Target: Group-specific protein, from Bacillus.
Target sequence: MSKNANVLLSQIEIVIEITKNKQKEKEDPFYEDLLKRLNRLANYLQSNDYTNDGLESRRIKGAVRAYTDTGLVKSFDDPLLIELDKLETMLNEN
Starting design: NVEIISDEEVARALRRGIYFIRAQGELDEIAKAFEKILERVEDEELKEDLKELIELLKNGDEDKAYKKLKEIFYKLAEENGFGDIFKIDDDD

Computed backbone of the complex, before any changes:
Amino acid sequence: MSKNANVLLSQIEIVIEITKNKQKEKEDPFYEDLLKRLNRLANYLQSNDYTNDGLESRRIKGAVRAYTDTGLVKSFDDPLLIELDKLETMLNEN
Amino acid sequence: NVEIISDEEVARALRRGIYFIRAQGELDEIAKAFEKILERVEDEELKEDLKELIELLKNGDEDKAYKKLKEIFYKLAEENGFGDIFKIDDDD
């Protein structure tokens, strides 16, 4: 596993934890779907199969825009909004 | 105890602002966030751009603020060579 993959996995776990906490506060299909996509990406990065890295990363791209469109965002300082945006940026840099 | 903000972090905040203003329209929330960011900026040109943005947000001029958000975002992306890494999905 590369050093870049370890950094990505750390950020993915941060986003997963925040998303789980929000799902506990208010169940919503958006959080459930996001968790599924994040877990798939994490499993991919932990595998030795590097042929799908672009595909699994695409499943997260656009999630920030999608989240802001849901009406679930209560403030501009929403931690899921901030950390998801950081993850999306990190995925685009690879 | 103020950390200097990177251009990448500013660009991300601008992108979130672009999405938030279209979805929520809470200009005062966005202005407050950029006031905090302004404290962490060293580049004088970027400071002036952000001050103009903050004034537009506080005045409630959504259309001009939206345009200014995009202007600063693309300027930063060009100056830093971000290319296609930092794209805005701003199509209706």
């Amino acid at each position: 596993m590369s050093k870049n993959a370890n950094v990505l996995l750390s950020q993915i776990e941060i986003v997963i934890e925040i998303t789980k906490n929000k799902q506990k506060e208010k169940e919503d299909p958006f959080y459930e779907d996001l968790l599924k996509r994040l877990n798939r990406l994490a499993n991919y990065l932990q595998s030795n199969d590097y042929t799908n890295d672009g595909l699994e990363s695409r499943r997260i791209k656009g999630a920030v825009r999608a989240y802001t469109d849901t009406g679930l965002v209560k403030s501009f300082d929403d931690p899921l909004l901030i950390e998801l945006d950081k993850l999306e940026t990190m995925l685009n840099e690879n | 105890n103020v950390e200097i903000i990177s251009d990448e972090e500013v660009a991300r905040a601008l992108r979130r602002g672009i999405y938030f203003i279209r979805a929520q329209g809470e200009l005062d929330e966005i202005a407050k966030a950029f006031e905090k960011i302004l404290e962490r900026v060293e580049d004088e040109e970027l400071k002036e751009d952000l001050k103009e943005l903050i004034e537009l947000l506080k005045n409630g001029d959504e259309d001009k603020a939206y345009k200014k958000l995009k202007e600063i975002f693309y300027k930063l992306a060009e100056e830093n060579g971000f290319g296609d890494i930092f794209k805005i999905d701003d199509d209706d």

Every structure and every binding effect described here came out of a computation; none was measured.

Round 1 put Y19W, on the binder's first helix, together with D89Q, in its C-terminal loop. Binding to the target under Y19W and D89Q was predicted to be impaired, so the starting design stayed as the working design. There, Y19 had lain against the target's V64, R65 and T68, while the backbone of D89 hydrogen-bonded to the target's R65. The model found no dependable placement for the variant, so there were no new contacts to compare. Tryptophan may have been too bulky for the spot Y19 filled, but the two substitutions were not separated.

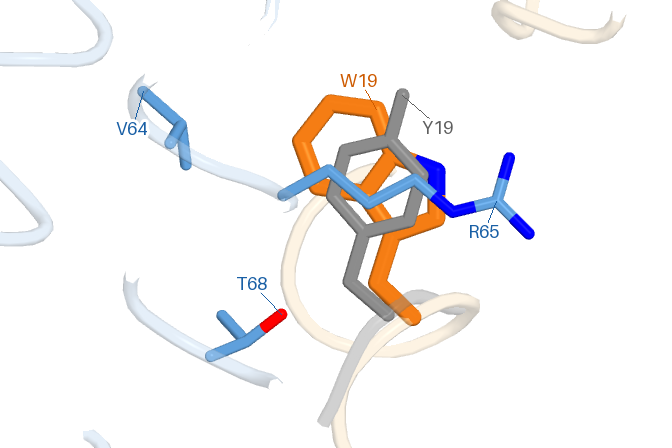
Close-up of Y19W, with the old side chain in gray, the new one in orange and the target's V64, R65 and T68 in blue. Here and below, any dashes link polar atoms that lie close in one sampled model; some don't hold up in repeat predictions, and the text doesn't count them.

Round 2 paired R12G, on the first helix, with K87R, in the C-terminal loop. Note re R12G with K87R: predicted to improve affinity for the target, and both were carried forward into the working design. R12 had rested on the target's D85, K86 and T89, and G12 only grazed D85. At the other site, K87 had made no lasting contact, whereas R87 settled against the target's N92. The binder's neighboring F86 let go of T89. The new arginine contact may have outweighed what was given up, though nothing here isolated either substitution.

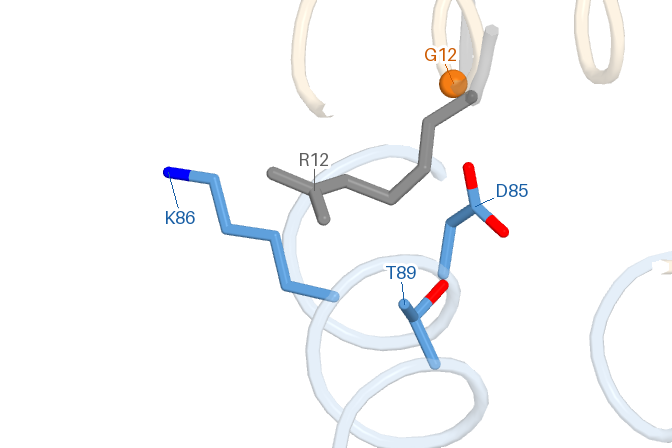
Close-up of R12G, with the target's D85, K86 and T89.

Round 3 tried three substitutions along the first helix: A13L, R16E and Y19W. With them, binding came out much weaker than for the working design, by prediction, and none was kept. R16 had formed a salt bridge with the target's D85 and also lay over F76, L81 and I82; A13 had just brushed F76, and Y19 covered V64, R65 and T68. The variant could not be placed reliably. The likeliest reason is charge, since R16E set an acid facing the acidic D85, but the other two changes may have contributed.

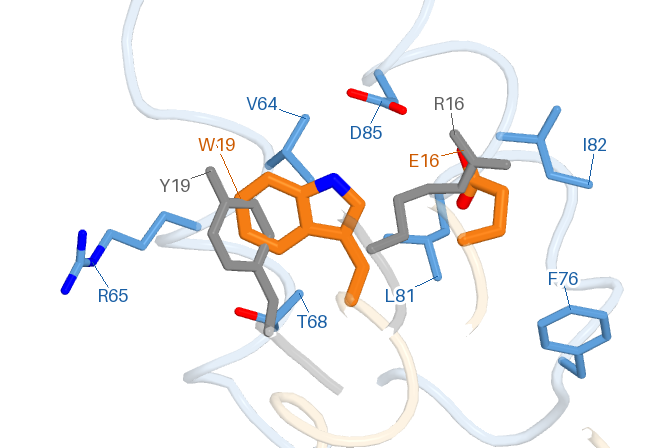
Close-up of R16E and Y19W, with the target's V64, R65, T68, F76, L81, I82 and D85.

Round 4 combined A13G and Y19L on the first helix with D91S near the C-terminus. Binding to the target under this trio was predicted to be badly impaired, and the working design stood. D91 had held a salt bridge with the target's R65, Y19 had sat on V64, R65 and T68, and A13 had touched F76 only lightly. Again the model offered no trustworthy pose. Serine has no charge to pair with R65, which probably hurt, although the shares of Y19L and A13G remained unknown.

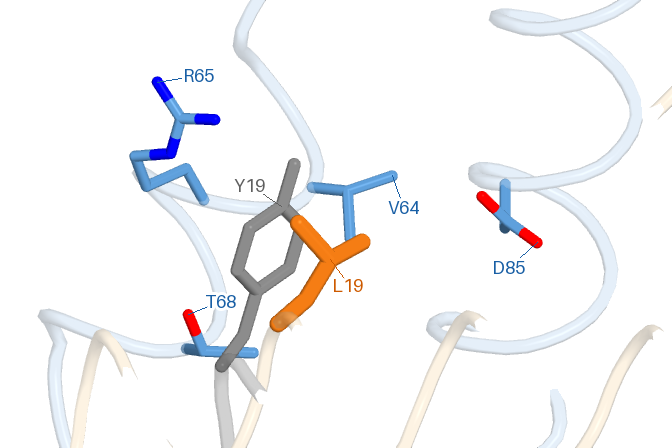
Close-up of Y19L, with the target's V64, R65, T68 and D85.

Round 5 made one substitution, F86V, in the C-terminal loop. Note re F86V: predicted to weaken affinity for the target by a wide margin, so it was not kept. In the working design F86 made no steady contact with the target, and the variant had no reliable pose, so contacts did not explain the result. One possibility is that the large aromatic ring helped to hold the binder's own loop in shape, which the smaller valine did less well.

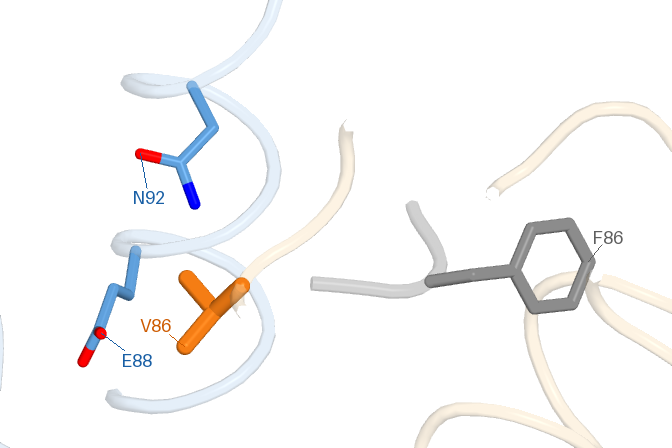
Close-up of F86V, the variant laid onto the earlier design's pose, with the target's E88 and N92.

Round 6 brought together R15L and Q24E on the first helix and E29K on the second. With these, binding was predicted to come out far weaker than for the working design, which was left unchanged. R15 had made a salt bridge with the target's D85 and a hydrogen bond to T89. Q24 had skimmed T68, G71 and V73, and E29 had lain against S75. No dependable pose emerged. Leucine can form neither of R15's polar links, a probable cause, but the three changes were never told apart.

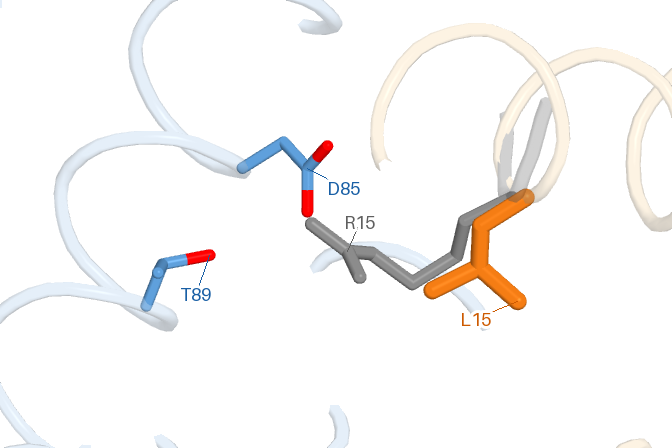
Close-up of R15L, the variant laid onto the earlier design's pose, with the target's D85 and T89.

Round 7 tested I30L alone, on the second helix. Binding to the target under I30L was predicted to be improved, and L30 joined the working design. Both side chains lay on the same target residue, F76, so the contact list showed no difference. The two are equally greasy and differ only in where they branch; leucine's shape may simply have suited the aromatic F76 better.

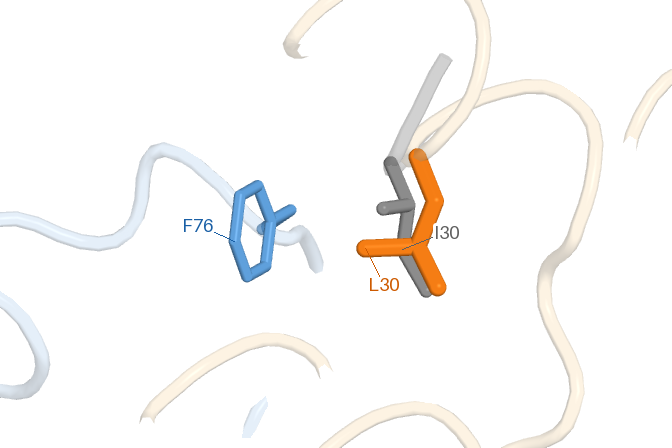
Close-up of I30L, with the target's F76.

Round 8 joined Y19W and R22K on the first helix with E29A on the second. Note re this combination: predicted to weaken affinity for the target strongly, and it was dropped. E29 had rested on the target's S75, and its side chain had hydrogen-bonded to the backbone of F76. Y19 had covered V64, R65 and T68, while R22 had made no steady contact. The variant had no reliable pose. Alanine cannot make E29's hydrogen bond, which may have been part of the loss, alongside whatever Y19W and R22K did.

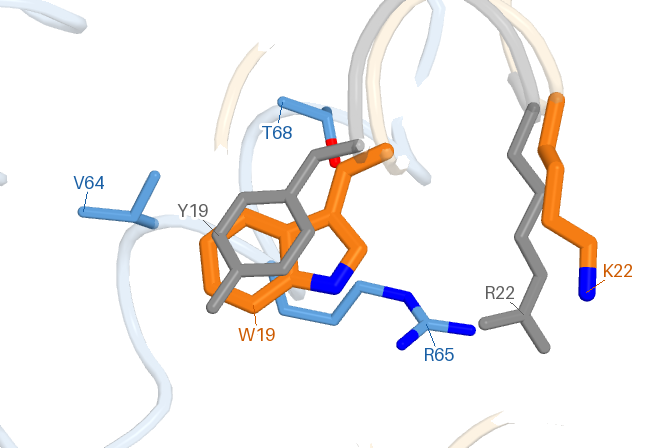
Close-up of Y19W and R22K, with the target's V64, R65 and T68.

Round 9 set E39A, on the second helix, beside Y74R, on the fourth, and F86V, in the C-terminal loop. With the three in place, binding was predicted to be much weaker than for the working design, which stayed put. None of these positions held the target before or after. The shifts were elsewhere in the binder's loop: D84 exchanged its packing on the target's E93 for a hydrogen bond to N92, I85 came away from T89, and the backbone of D89 lost its hydrogen bond to R65. The loop seems to have moved, possibly because valine filled less space than phenylalanine.

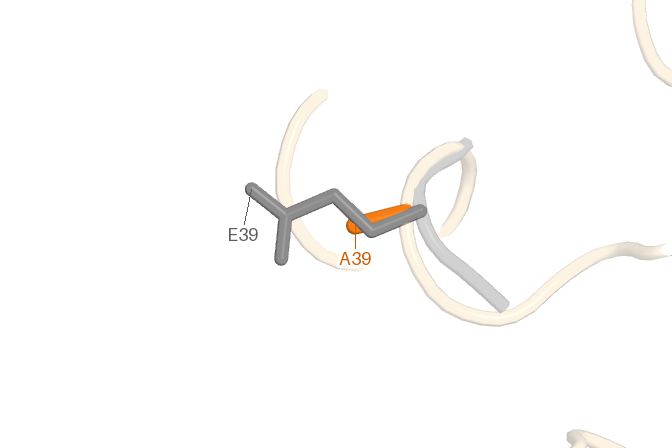
Close-up of E39A, with no target residue close enough to be drawn.

Round 10 changed three residues of the C-terminal loop: F86V, R87L and D90E. Binding to the target under them was predicted to be severely impaired, and none was kept. R87 had formed salt bridges with the target's D85 and E88, hydrogen-bonded to T89 and to the backbone of D85, and packed on N92; L87 held nothing. D90 had grazed R65, and E90 did the same. D84, I85 and D89 also lost their contacts with E93, T89 and R65, while E29 gained packing on F76. Losing arginine's charge beside two acids was a likely cost, with F86V a second suspect.

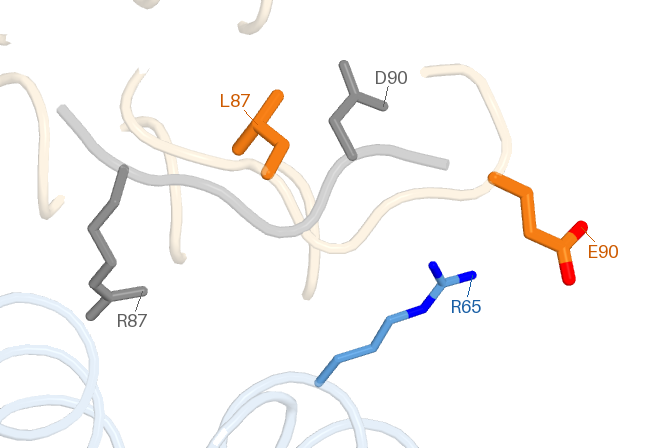
Close-up of R87L and D90E, the old binder laid onto the new pose, with the target's R65.

Round 11 combined Y74R, on the fourth helix, with D84P and R87L, in the loop. Note re these three: predicted to weaken affinity for the target greatly, so the working design was retained. D84 had packed on the target's N92 and E93, and P84 touched neither. R87 again gave up its links to D85, E88, T89 and N92 when it became leucine. Residue 74 stayed clear of the target throughout. The missing positive charge at 87 fits the result, but D84P was changed in the same round.

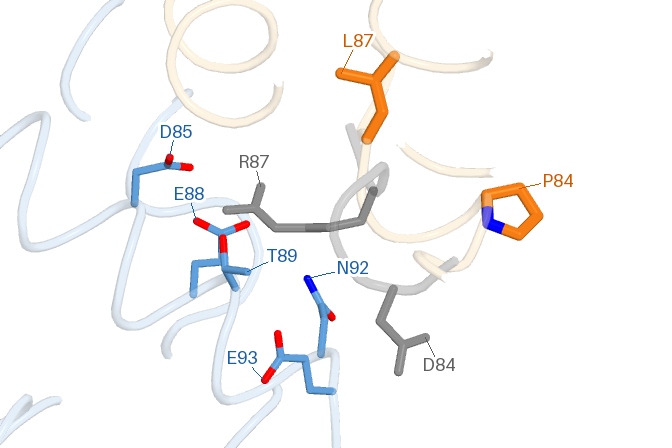
Close-up of R87L and D84P, with the target's D85, E88, T89, N92 and E93.

Round 12 made the single substitution R22I, on the first helix. With R22I, binding was predicted to come out far weaker than for the working design, and R22 was kept. R22 had no steady target contact, while I22 grazed the target's R65. Some contacts appeared, including a hydrogen bond from the side chain of Q24 to the backbone of V73. Others went: D84 left E93, I85 moved from T89 to N92, and R87 left N92. A greasy side chain beside a charged arginine is a poor match, yet that alone hardly accounts for so large a drop.

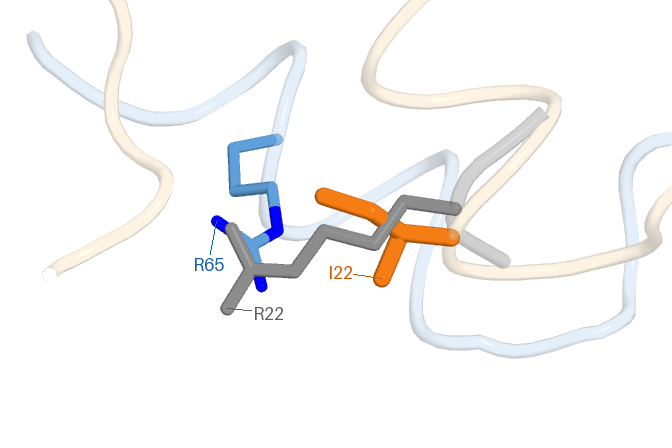
Close-up of R22I, with the target's R65.

Round 13 spread three substitutions over the binder: R15A on the first helix, L30Q on the second and I85V in the loop. Binding to the target under the trio was predicted to be heavily impaired, and all three were discarded. R15 had bridged to the target's D85 and hydrogen-bonded to T89, L30 had lain on F76, and I85 had packed on T89. The variant gave no dependable pose. Alanine removed the charge that paired with D85, a plausible main cost, though polar glutamine against F76 may also have mattered.

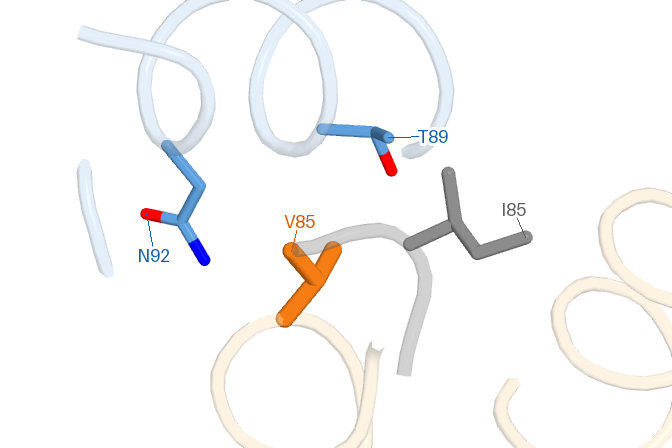
Close-up of I85V, the variant laid onto the earlier design's pose, with the target's T89 and N92.

Round 14 returned to F86V alone, now in the working design that carried L30. Note re F86V: again predicted to weaken affinity for the target by a wide margin, and again set aside. This time the variant could be placed. Neither F86 nor V86 held the target, but around them D84 lost its packing on E93 and R87 lost N92, while E29 gained F76. That agreed with an indirect role for the phenylalanine ring, as support for the loop, though this remained an inference.

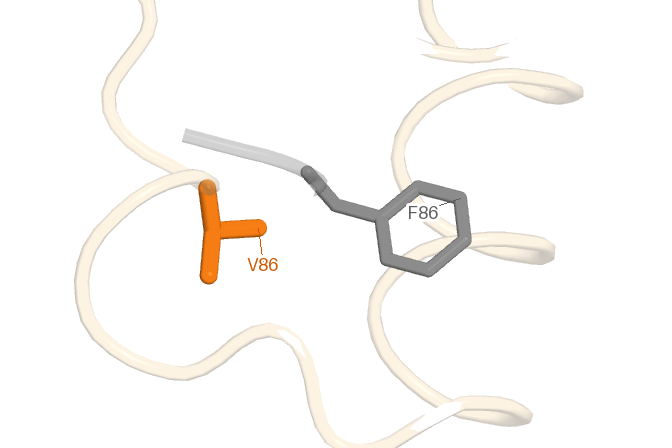
Close-up of F86V, with no target residue close enough to be drawn.

Round 15 substituted D90I, near the end of the loop. With D90I, binding was predicted to be far weaker than for the working design, and D90 stayed. D90 had only brushed the target's R65, and I90 did not reach it steadily. Nearby, I85 shifted from T89 to N92, D84 left E93 and R87 left N92. The probable reason was the loss of a negative charge near the positive R65.

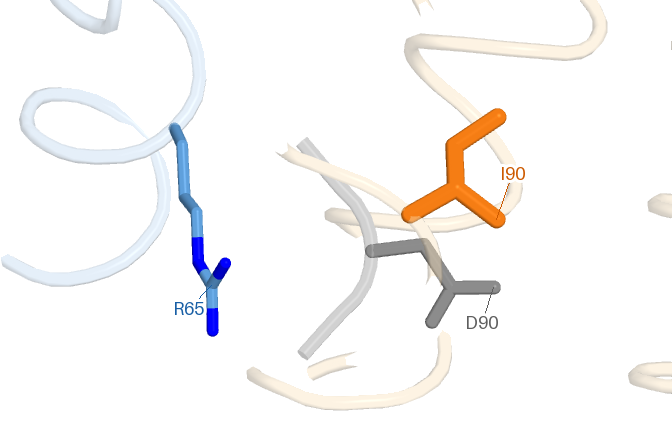
Close-up of D90I, with the target's R65.

Round 16 combined R22F, on the first helix, with I85V and D89N, in the loop. Binding to the target under this set was predicted to be strongly impaired, so nothing was carried forward. F22 packed on the target's R65, V85 sat on N92 and E93 instead of T89, and N89 kept its backbone hydrogen bond to R65 while easing the like-charge closeness of D89 to E88. D84 and R87 lost E93 and N92. New contacts therefore did not bring better predicted binding, and the contacts did not show which substitution did the harm.

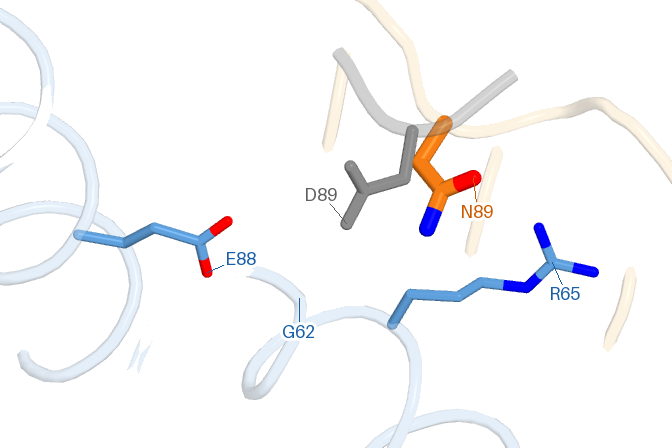
Close-up of D89N, with the target's G62, R65 and E88.

Round 17 placed V2P near the N-terminus, E26G in the loop between the first two helices, and N59K on the third helix. Note re these three: predicted to improve affinity for the target, and all were carried forward. None touched the target before or after. The one recorded change was a hydrogen bond from the side chain of Q24 to the backbone of the target's V73. The contacts explained little of the gain; an effect on the binder's own fold was possible, and the three were not separated.

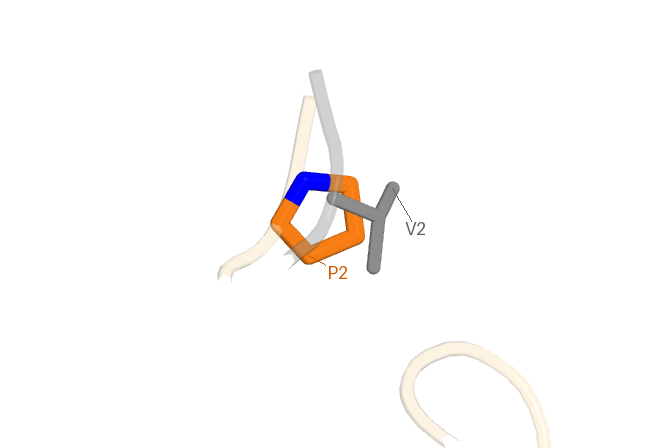
Close-up of V2P, with no target residue close enough to be drawn.

Round 18 put D84P and F86V together in the C-terminal loop. With both, binding was predicted to come out far weaker than for the working design, and neither was adopted. P84 lost D84's packing on the target's N92 and E93, I85 came off T89, and R87 came off N92. F86V had already done as badly alone, so it could account for the drop, and the effect of D84P stayed open.

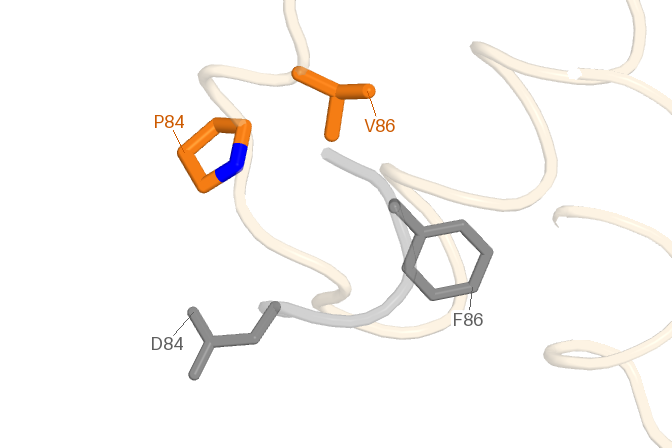
Close-up of D84P and F86V, the old binder laid onto the new pose, with no target residue close enough to be drawn.

The best design overall was the one from round 17, carrying V2P, R12G, E26G, I30L, N59K and K87R. It was predicted to bind far better than the starting design.
Final design: NPEIISDEEVAGALRRGIYFIRAQGGLDELAKAFEKILERVEDEELKEDLKELIELLKKGDEDKAYKKLKEIFYKLAEENGFGDIFRIDDDD

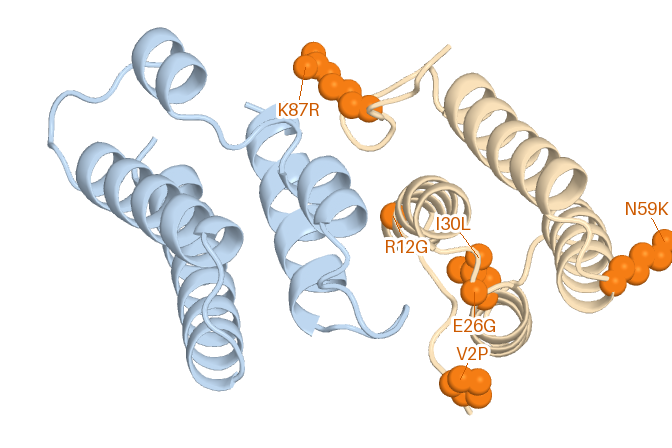
The whole final complex, with the target in pale blue, the binder in pale orange and the side chains that differ from the start as orange spheres.

Taken together, the predictions favored a binder that answered this target's charges and covered its F76. On the first helix, positions 15 and 16 carried arginines that paired with the target's D85; every round that replaced one with an acidic or uncharged residue did much worse, though always with other changes. Position 19 favored tyrosine over V64, R65 and T68: tryptophan and leucine both failed there, but never alone. Arginine was also favored at 22, where isoleucine by itself was costly.

On the second helix, position 30 wanted a greasy side chain on F76, with leucine ahead of isoleucine, and glutamate at 29 suited S75 and the backbone of F76. In the C-terminal loop, the predictions favored phenylalanine at 86, even without steady target contact, and an acid at 90, near R65. Arginine at 87, close to D85, E88 and N92, and aspartate at 91, paired with R65, looked useful too, on less direct evidence.

What to avoid followed from this: acids facing D85, loss of the negative charges near R65, and trimming the loop's aromatic ring. A residue that touched nothing on the target was not therefore free to change.